Mutating a minibinder against a Trichlorobacter protein

The target is the putative Se/S carrier protein-like domain-containing protein from Trichlorobacter.

Target sequence: MGQQVVAEGQYLAVFNSTHRVLKAEGLLKAQGLPIMLIPAPRAVQADCGLAIRFDENLREAVMQLLADQSLLPAFLCQLRGDEYIILQEFNHENH

Starting binder sequence: SERELERFVRILEEEFKGFERGEPNALVVPVEFLRELGSEESRARYPRILDEHEGDEEGLLRELKKLFIVVIEEVEELLRRARAQ

Modelled complex:
């Protein structure tokens, strides 16, 4: 039974491209980071319908690796009090 | 075991039907399957498909579906061989 629920304090990296989210997922898992590819919650607008979920303590490691490989998401949000709070939006082109 | 593998393949086939229909969470399970199962050649193909289809969403999904079919056939062949002893 797969875990699809986002827990309080967890982050979602939300992507506009299936290619980019799959590349990011592969990269992060190859580095041993315990992230999870999930369907994006309905409250979160995601063009490709997928997001990468990870725990609160992984923010710096995940975001640094994605930045280093030019795979930053469209935005990063966090589940706080039943709401997804947008923490950062990233300016990049979908190539 | 053979029984566990058979049950797993049935689950993956149902997830693939969702993938074909564009259902919300259908891609997650096939991707995990493509990375971990199948021949060494099939597993190596997955990252190449990603690299080859940057900016080509339709082509990416089409090639992933093709690869999934190949991997399913490889696993089913292993099951057929196990049943024949």

All structures and binding outcomes described here are computed predictions, not measurements.

Round 1 makes the mutation N25R in helix 2 of the binder. Of the two, the starting design and the variant, the better predicted binder is the variant. N25 rests against the target's P39. Arginine keeps that contact and adds a hydrogen bond to the backbone of target A40, so its longer reach and hydrogen-bonding tip may explain the gain. Elsewhere, binder F8 and F33 meet target M1, binder V31 leaves target L22, and binder R35 is no longer near the like charge of target K29. The variant becomes the parent, the best design so far, on which new mutations are made and against which they are judged.

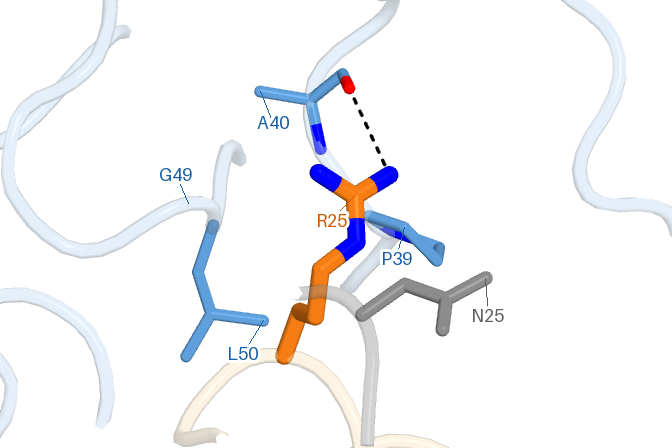
N25R near target P39, A40, G49 and L50, with the old binder overlaid on the new pose, the old side chain in gray, the new one in orange and target residues in blue. Only one of the repeated predictions is pictured each time, with dashes for its possible hydrogen bonds; only those that persist from model to model count as bonds in the text.

Round 2 changes the same position with R25E. Predicted binding under this mutation is impaired. Glutamate still lies against target P39, but the hydrogen bond to A40 is gone, as is the contact between binder F33 and target M1. A carboxylate cannot donate a hydrogen bond as arginine can, which may be part of the cost. The parent keeps R25.

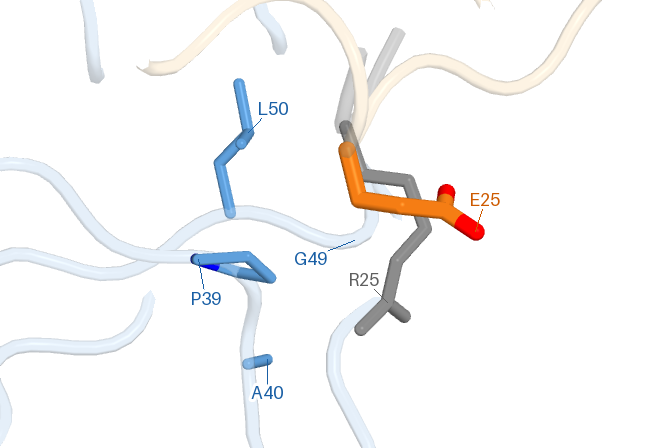
R25E beside target P39, A40, G49 and L50.

Round 3 pairs L27E with V29K, both in helix 2. The binder is now expected to bind far less readily. In the parent, L27 only grazes target T18 and L22, and V29 only grazes target Q4. The variant cannot be placed reliably on the target, so there are no new contacts to read. Two hydrophobic side chains have become charged, and charges are costly to shield from water, but the blame cannot be assigned to either mutation. Both are discarded.

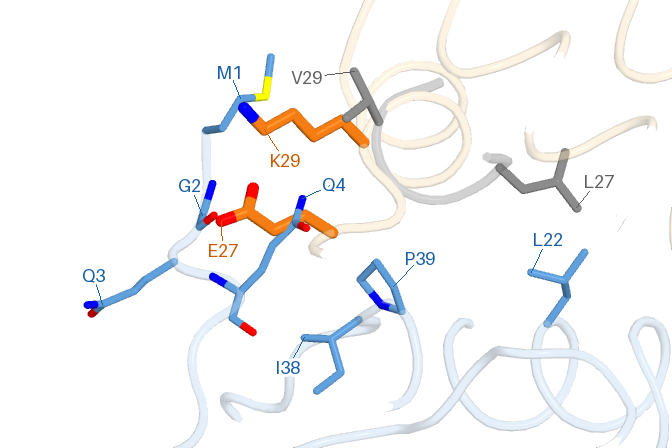
L27E and V29K overlaid on the parent's pose, with target residues including Q4, L22, I38 and P39.

Round 4 tries Y46K in helix 3. This variant is one to drop, as it is predicted to bind much worse. Y46 makes only marginal contact with target L22, yet with lysine there, no dependable binding arrangement emerges. So small a contact does not explain so large a loss. One possibility is that the aromatic ring supports the binder's own packing.

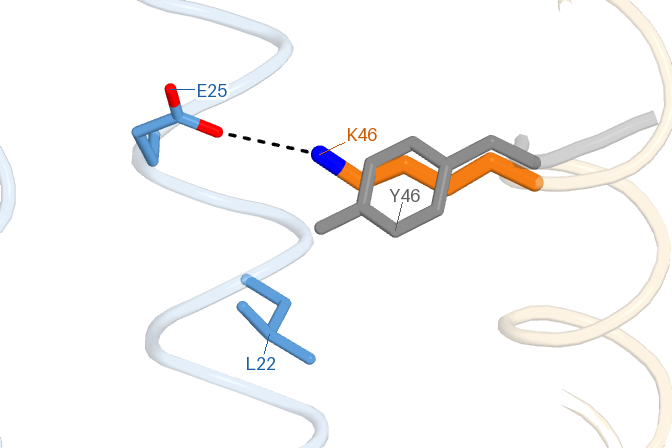
Y46K with target L22 and E25.

Round 5 combines F33M in helix 2 with L50F in helix 3. Modelled against the target, the variant shows a large loss in affinity. In the parent, F33 touches target M1, while binder L50 sits against target L22 and K23 and hydrogen-bonds through its backbone to target H19. The variant's position on the target is uncertain. Both replacements are hydrophobic, so the trouble may be shape: a rigid ring might not fit where leucine does, or methionine might not fill the space of a ring. Neither is tested alone, and neither is kept.

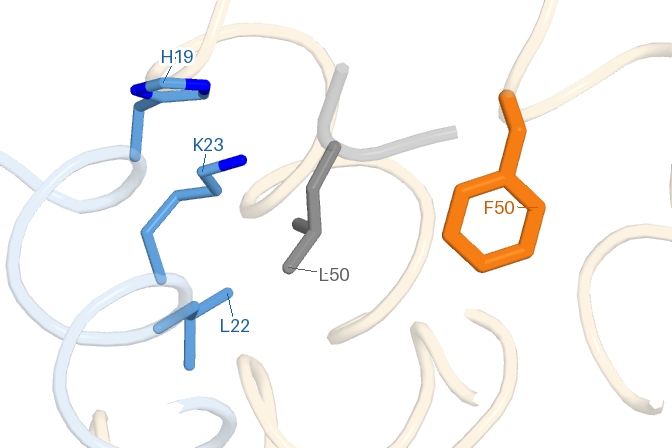
L50F superimposed on the parent's pose, next to target H19, L22 and K23.

Round 6 reverses a charge in helix 2 with R35E. Predicted binding afterwards is about the same. R35 forms a salt bridge with target E25. Glutamate faces that residue as a like charge, but forms its own salt bridge with target K29. Because the target offers both charges side by side, the binder seems to trade one partner for the other. The parent stays as it is.

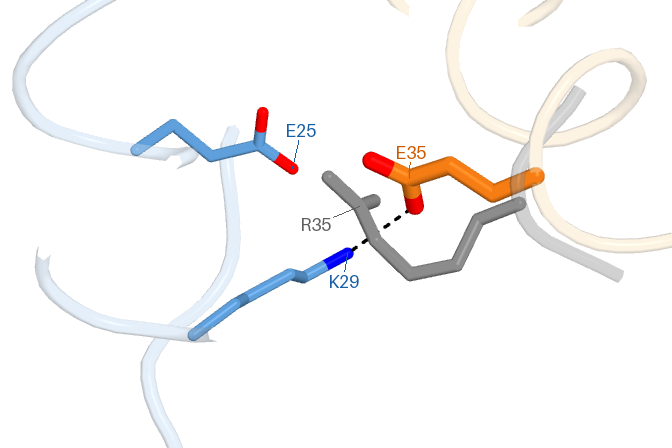
R35E alongside target E25 and K29.

Round 7 puts D51Q into helix 3. Between parent and variant, the prediction favors the parent. D51 makes a salt bridge with target K23, whereas neutral glutamine finds no lasting partner. Binder L50 also loses touch with K23, and binder F8 and F33 with target M1. New contacts, from binder R25 to target G49 and from binder V31 to target L22, apparently do not compensate. The likely lesson is that K23 is best met by a negative charge, and D51 stays.

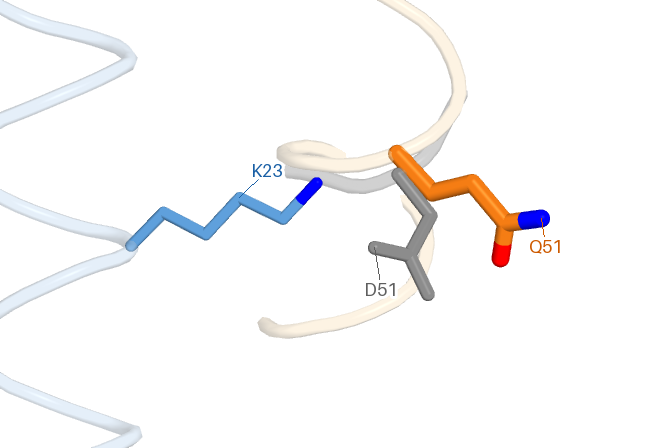
D51Q and target K23.

Round 8 joins H53T in helix 3 to L60K in helix 4. Computed binding is severely impaired. H53 just brushes target H19, while L60 lies against both T18 and H19 on that target helix. No trustworthy complex is found for the variant. Putting a charge where leucine covers the target is a plausible cause, although H53T may contribute too. The pair is set aside.

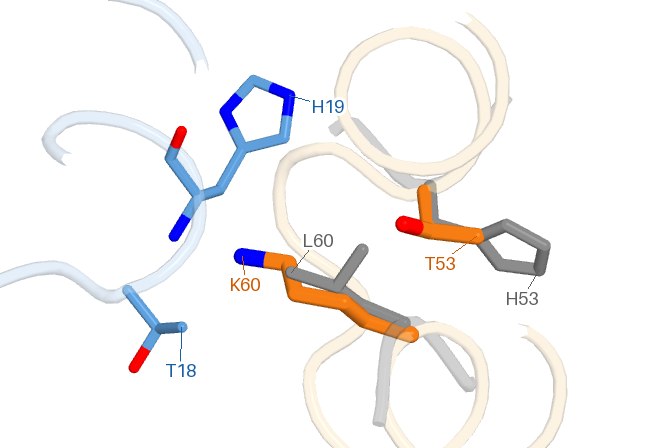
L60K and H53T placed on the parent's pose, with target T18 and H19.

Round 9 introduces L61P in helix 4. The binder is now predicted to bind less readily. L61 has a glancing contact with target T18, and proline has no steady contact at all. Proline also lacks the backbone NH that a helix uses for hydrogen bonding, so it may disturb the stretch that presents binder E57 and L60 to the target. Leucine is retained.

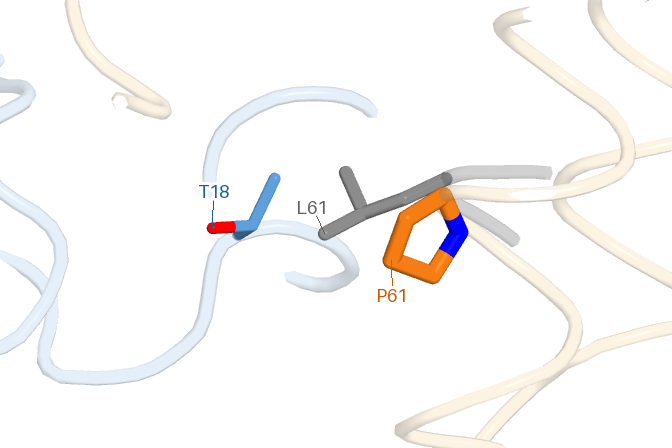
L61P near target T18.

Round 10 makes E54G, in the loop before helix 4, together with E57V in that helix. The variant is dropped, with far worse predicted binding. In the parent, E54 leans on target H19 and E57 hydrogen-bonds to target T18; the variant has no well-defined placement. Glycine removes a side chain and loosens the backbone, and valine's side chain cannot accept a hydrogen bond. Either change, or both, could undo the fit at this end of the site.

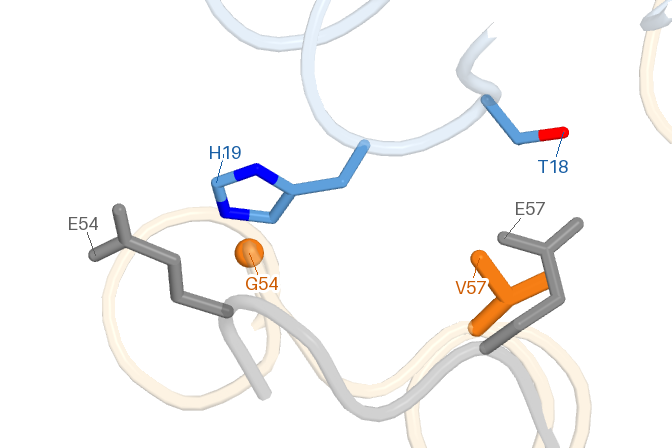
E57V and E54G overlaid on the parent's pose, beside target T18 and H19.

Round 11 returns to helix 2 with R35I. Against the target, this variant shows a large loss in predicted affinity. The arginine that paired with target E25 is gone, and the complex can no longer be modelled with confidence. Losing that particular salt bridge cannot be the whole reason, since R35E loses it with no clear penalty. More likely the position needs a flexible, charged side chain that can pair with either E25 or K29 of the target. Branched, nonpolar isoleucine can do neither, and it is not kept.

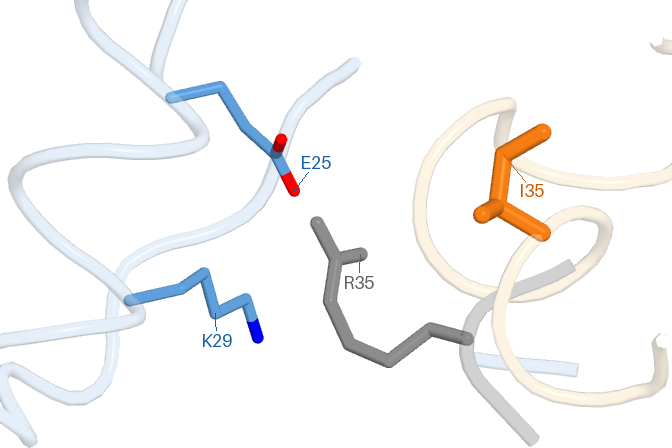
R35I set on the parent's pose, with target E25 and K29.

Round 12 tests R25T. Modelled binding after this mutation is weaker. Threonine touches target P39 and G49, and binder V31 regains target L22, but the hydrogen bond to target A40 is lost. Asparagine, glutamate and threonine all reach P39 and all fall short of arginine, which suggests that its length or its positively charged tip supplies the advantage. R25 remains.

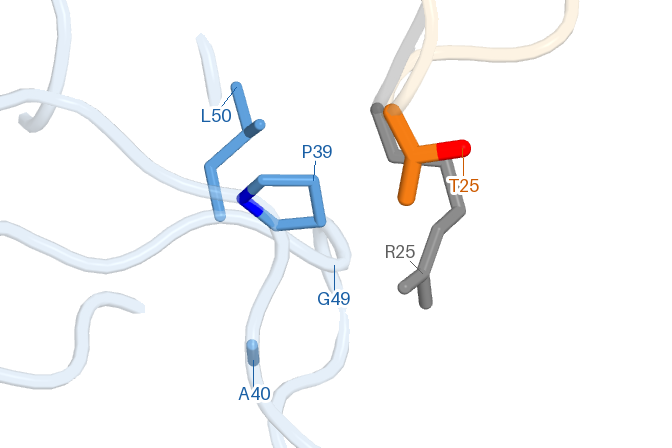
R25T among target P39, A40, G49 and L50.

Round 13 combines E13R in helix 1 with R35E in helix 2. Of parent and variant, the better predicted binder is the variant. Position 13 has no steady contact with the target before or after. E35 again exchanges the salt bridge to target E25 for one to target K29 while staying near E25, and binder R25 now lies near the like charge of target R42.

These contacts do not explain the gain. R35E alone made little difference to this same parent, so E13R appears to matter, by itself or in concert with R35E. It might act through overall charge or through interactions within the binder. Both mutations join N25R in the new parent.

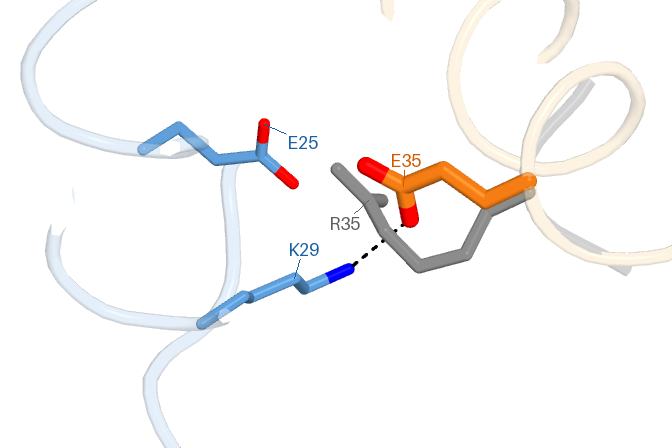
R35E with target E25 and K29.

Round 14 places I11M in helix 1. Predicted binding is essentially preserved. Isoleucine lies against target M1 in the parent, and methionine does the same. This contact with a target loop seems to accept either hydrophobic shape. The mutation is not carried forward.

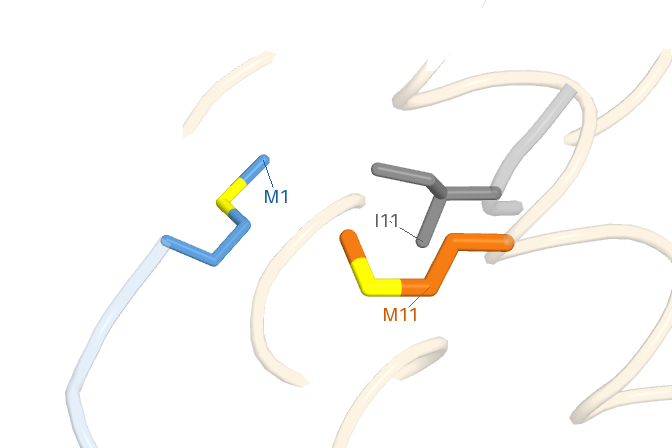
I11M next to target M1.

Round 15 makes E57T in helix 4. The binder is now expected to bind much less readily. E57 hydrogen-bonds to target T18, and with threonine in its place the binder has no reliable position on the target. Threonine can form hydrogen bonds too, but it is shorter, uncharged and less suited to a helix, so polarity alone appears insufficient. Unlike round 10, this round isolates position 57 and shows that it is sensitive in its own right. E57 stays.

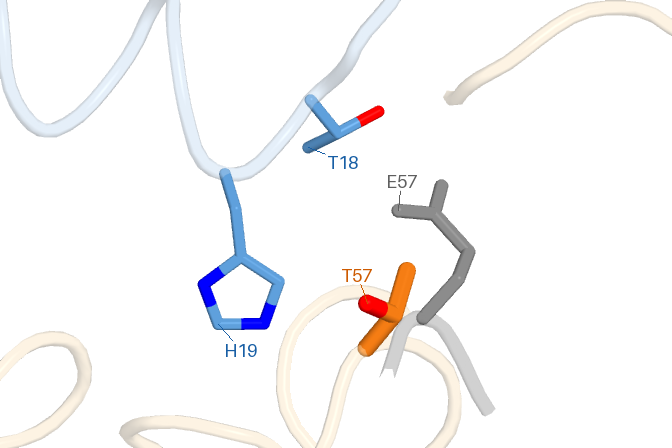
E57T beside target T18 and H19.

Round 16 tries F8H in helix 1. The variant brings no real gain or loss in predicted binding. Although F8 touched target M1 after round 1, it has no persistent target contact in the current parent, and neither does histidine. That probably explains why a more polar ring is tolerated. The parent is unchanged.

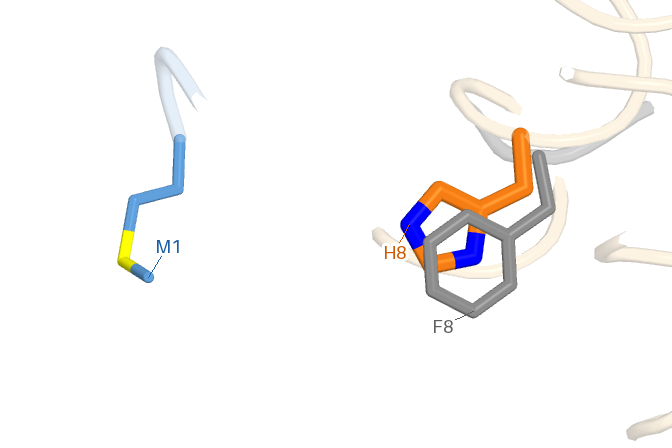
F8H with target M1.

Round 17 introduces P30F in helix 2. Modelled against the target, the variant shows a gain in affinity. Neither proline nor phenylalanine makes steady contact with the target from this position, so the effect is presumably indirect. Binder P24 now settles against target G49 and L50, while binder R25 loses both its hydrogen bond to target A40 and its proximity to target R42. Replacing a proline within the helix may adjust how the helix's first turn meets the target. The A40 hydrogen bond is evidently dispensable in this setting. P30F is carried into the new parent.

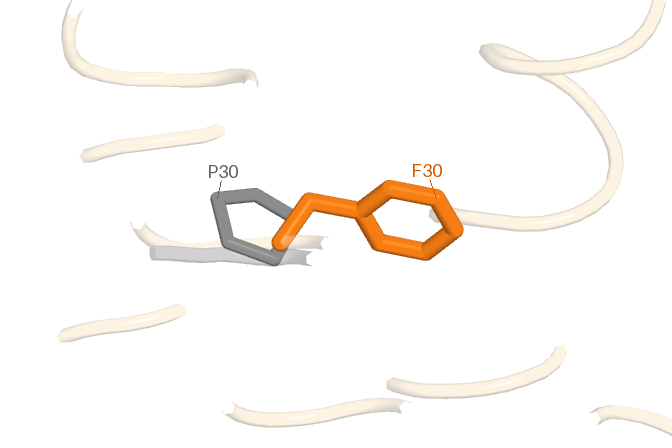
P30F, with no target residue close enough to be drawn.

Round 18 makes F8D in helix 1. Computed binding afterwards is about the same. Neither side chain holds a contact with the target, and tolerance of even a small, charged residue fits a position outside the working interface. The parent keeps F8.

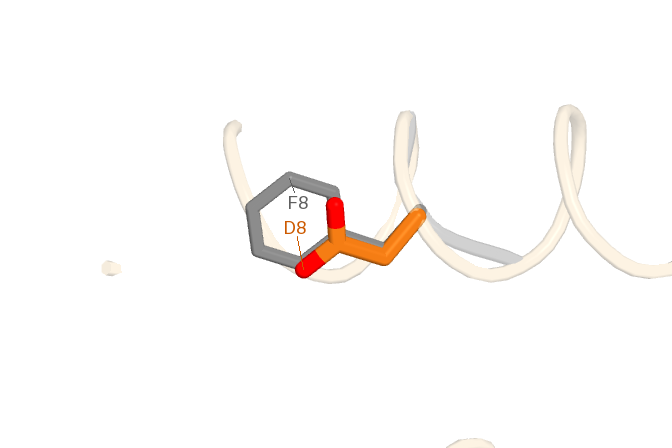
F8D, with no target residue near enough to show.

The best design overall is the one from round 17, which carries E13R, N25R, P30F and R35E. It is predicted to bind far better than the starting design, and its interface is modelled with confidence.

Final binder sequence: SERELERFVRILREEFKGFERGEPRALVVFVEFLEELGSEESRARYPRILDEHEGDEEGLLRELKKLFIVVIEEVEELLRRARAQ

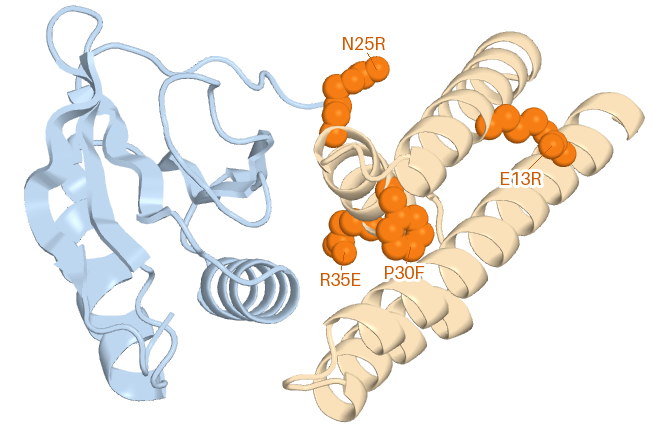
The whole final complex, with the target in pale blue, the binder in pale orange and the side chains that differ from the start as orange spheres.

The predictions favor a binder that covers two neighboring surfaces of this target. The first is the target helix bearing T18, H19, L22 and K23. Here they favor glutamate at binder position 57 to hydrogen-bond with T18, and aspartate at 51 to pair with K23; single mutations support both. Binder L50 lies against L22 and K23 and bonds through its backbone to H19, binder L60 covers T18 and H19, and binder E54 rests on H19. These three look worth preserving, though each was changed only alongside another mutation. Further along the target helix, E25 and K29 accept either arginine or glutamate at binder position 35.

The second surface is the largely nonpolar patch formed by target L37, I38, P39, G49 and L50. It is met by the compact nonpolar side chains of binder P24 and V28, and by position 25, where arginine is the best of the residues tried. Binder V29, E32 and F33 add contacts with target M1. Away from direct contact, the predictions favor phenylalanine over proline at binder position 30, and arginine at 13 in company with E35, while positions 8 and 11 tolerate the changes tried.

The predictions argue against shortening binder E57 to threonine, neutralizing D51, putting isoleucine at 35 or putting proline at 61. They also disfavor every variant that places a charge on the hydrophobic binder positions 27, 29, 46 or 60, even where the original side chain hardly reaches the target.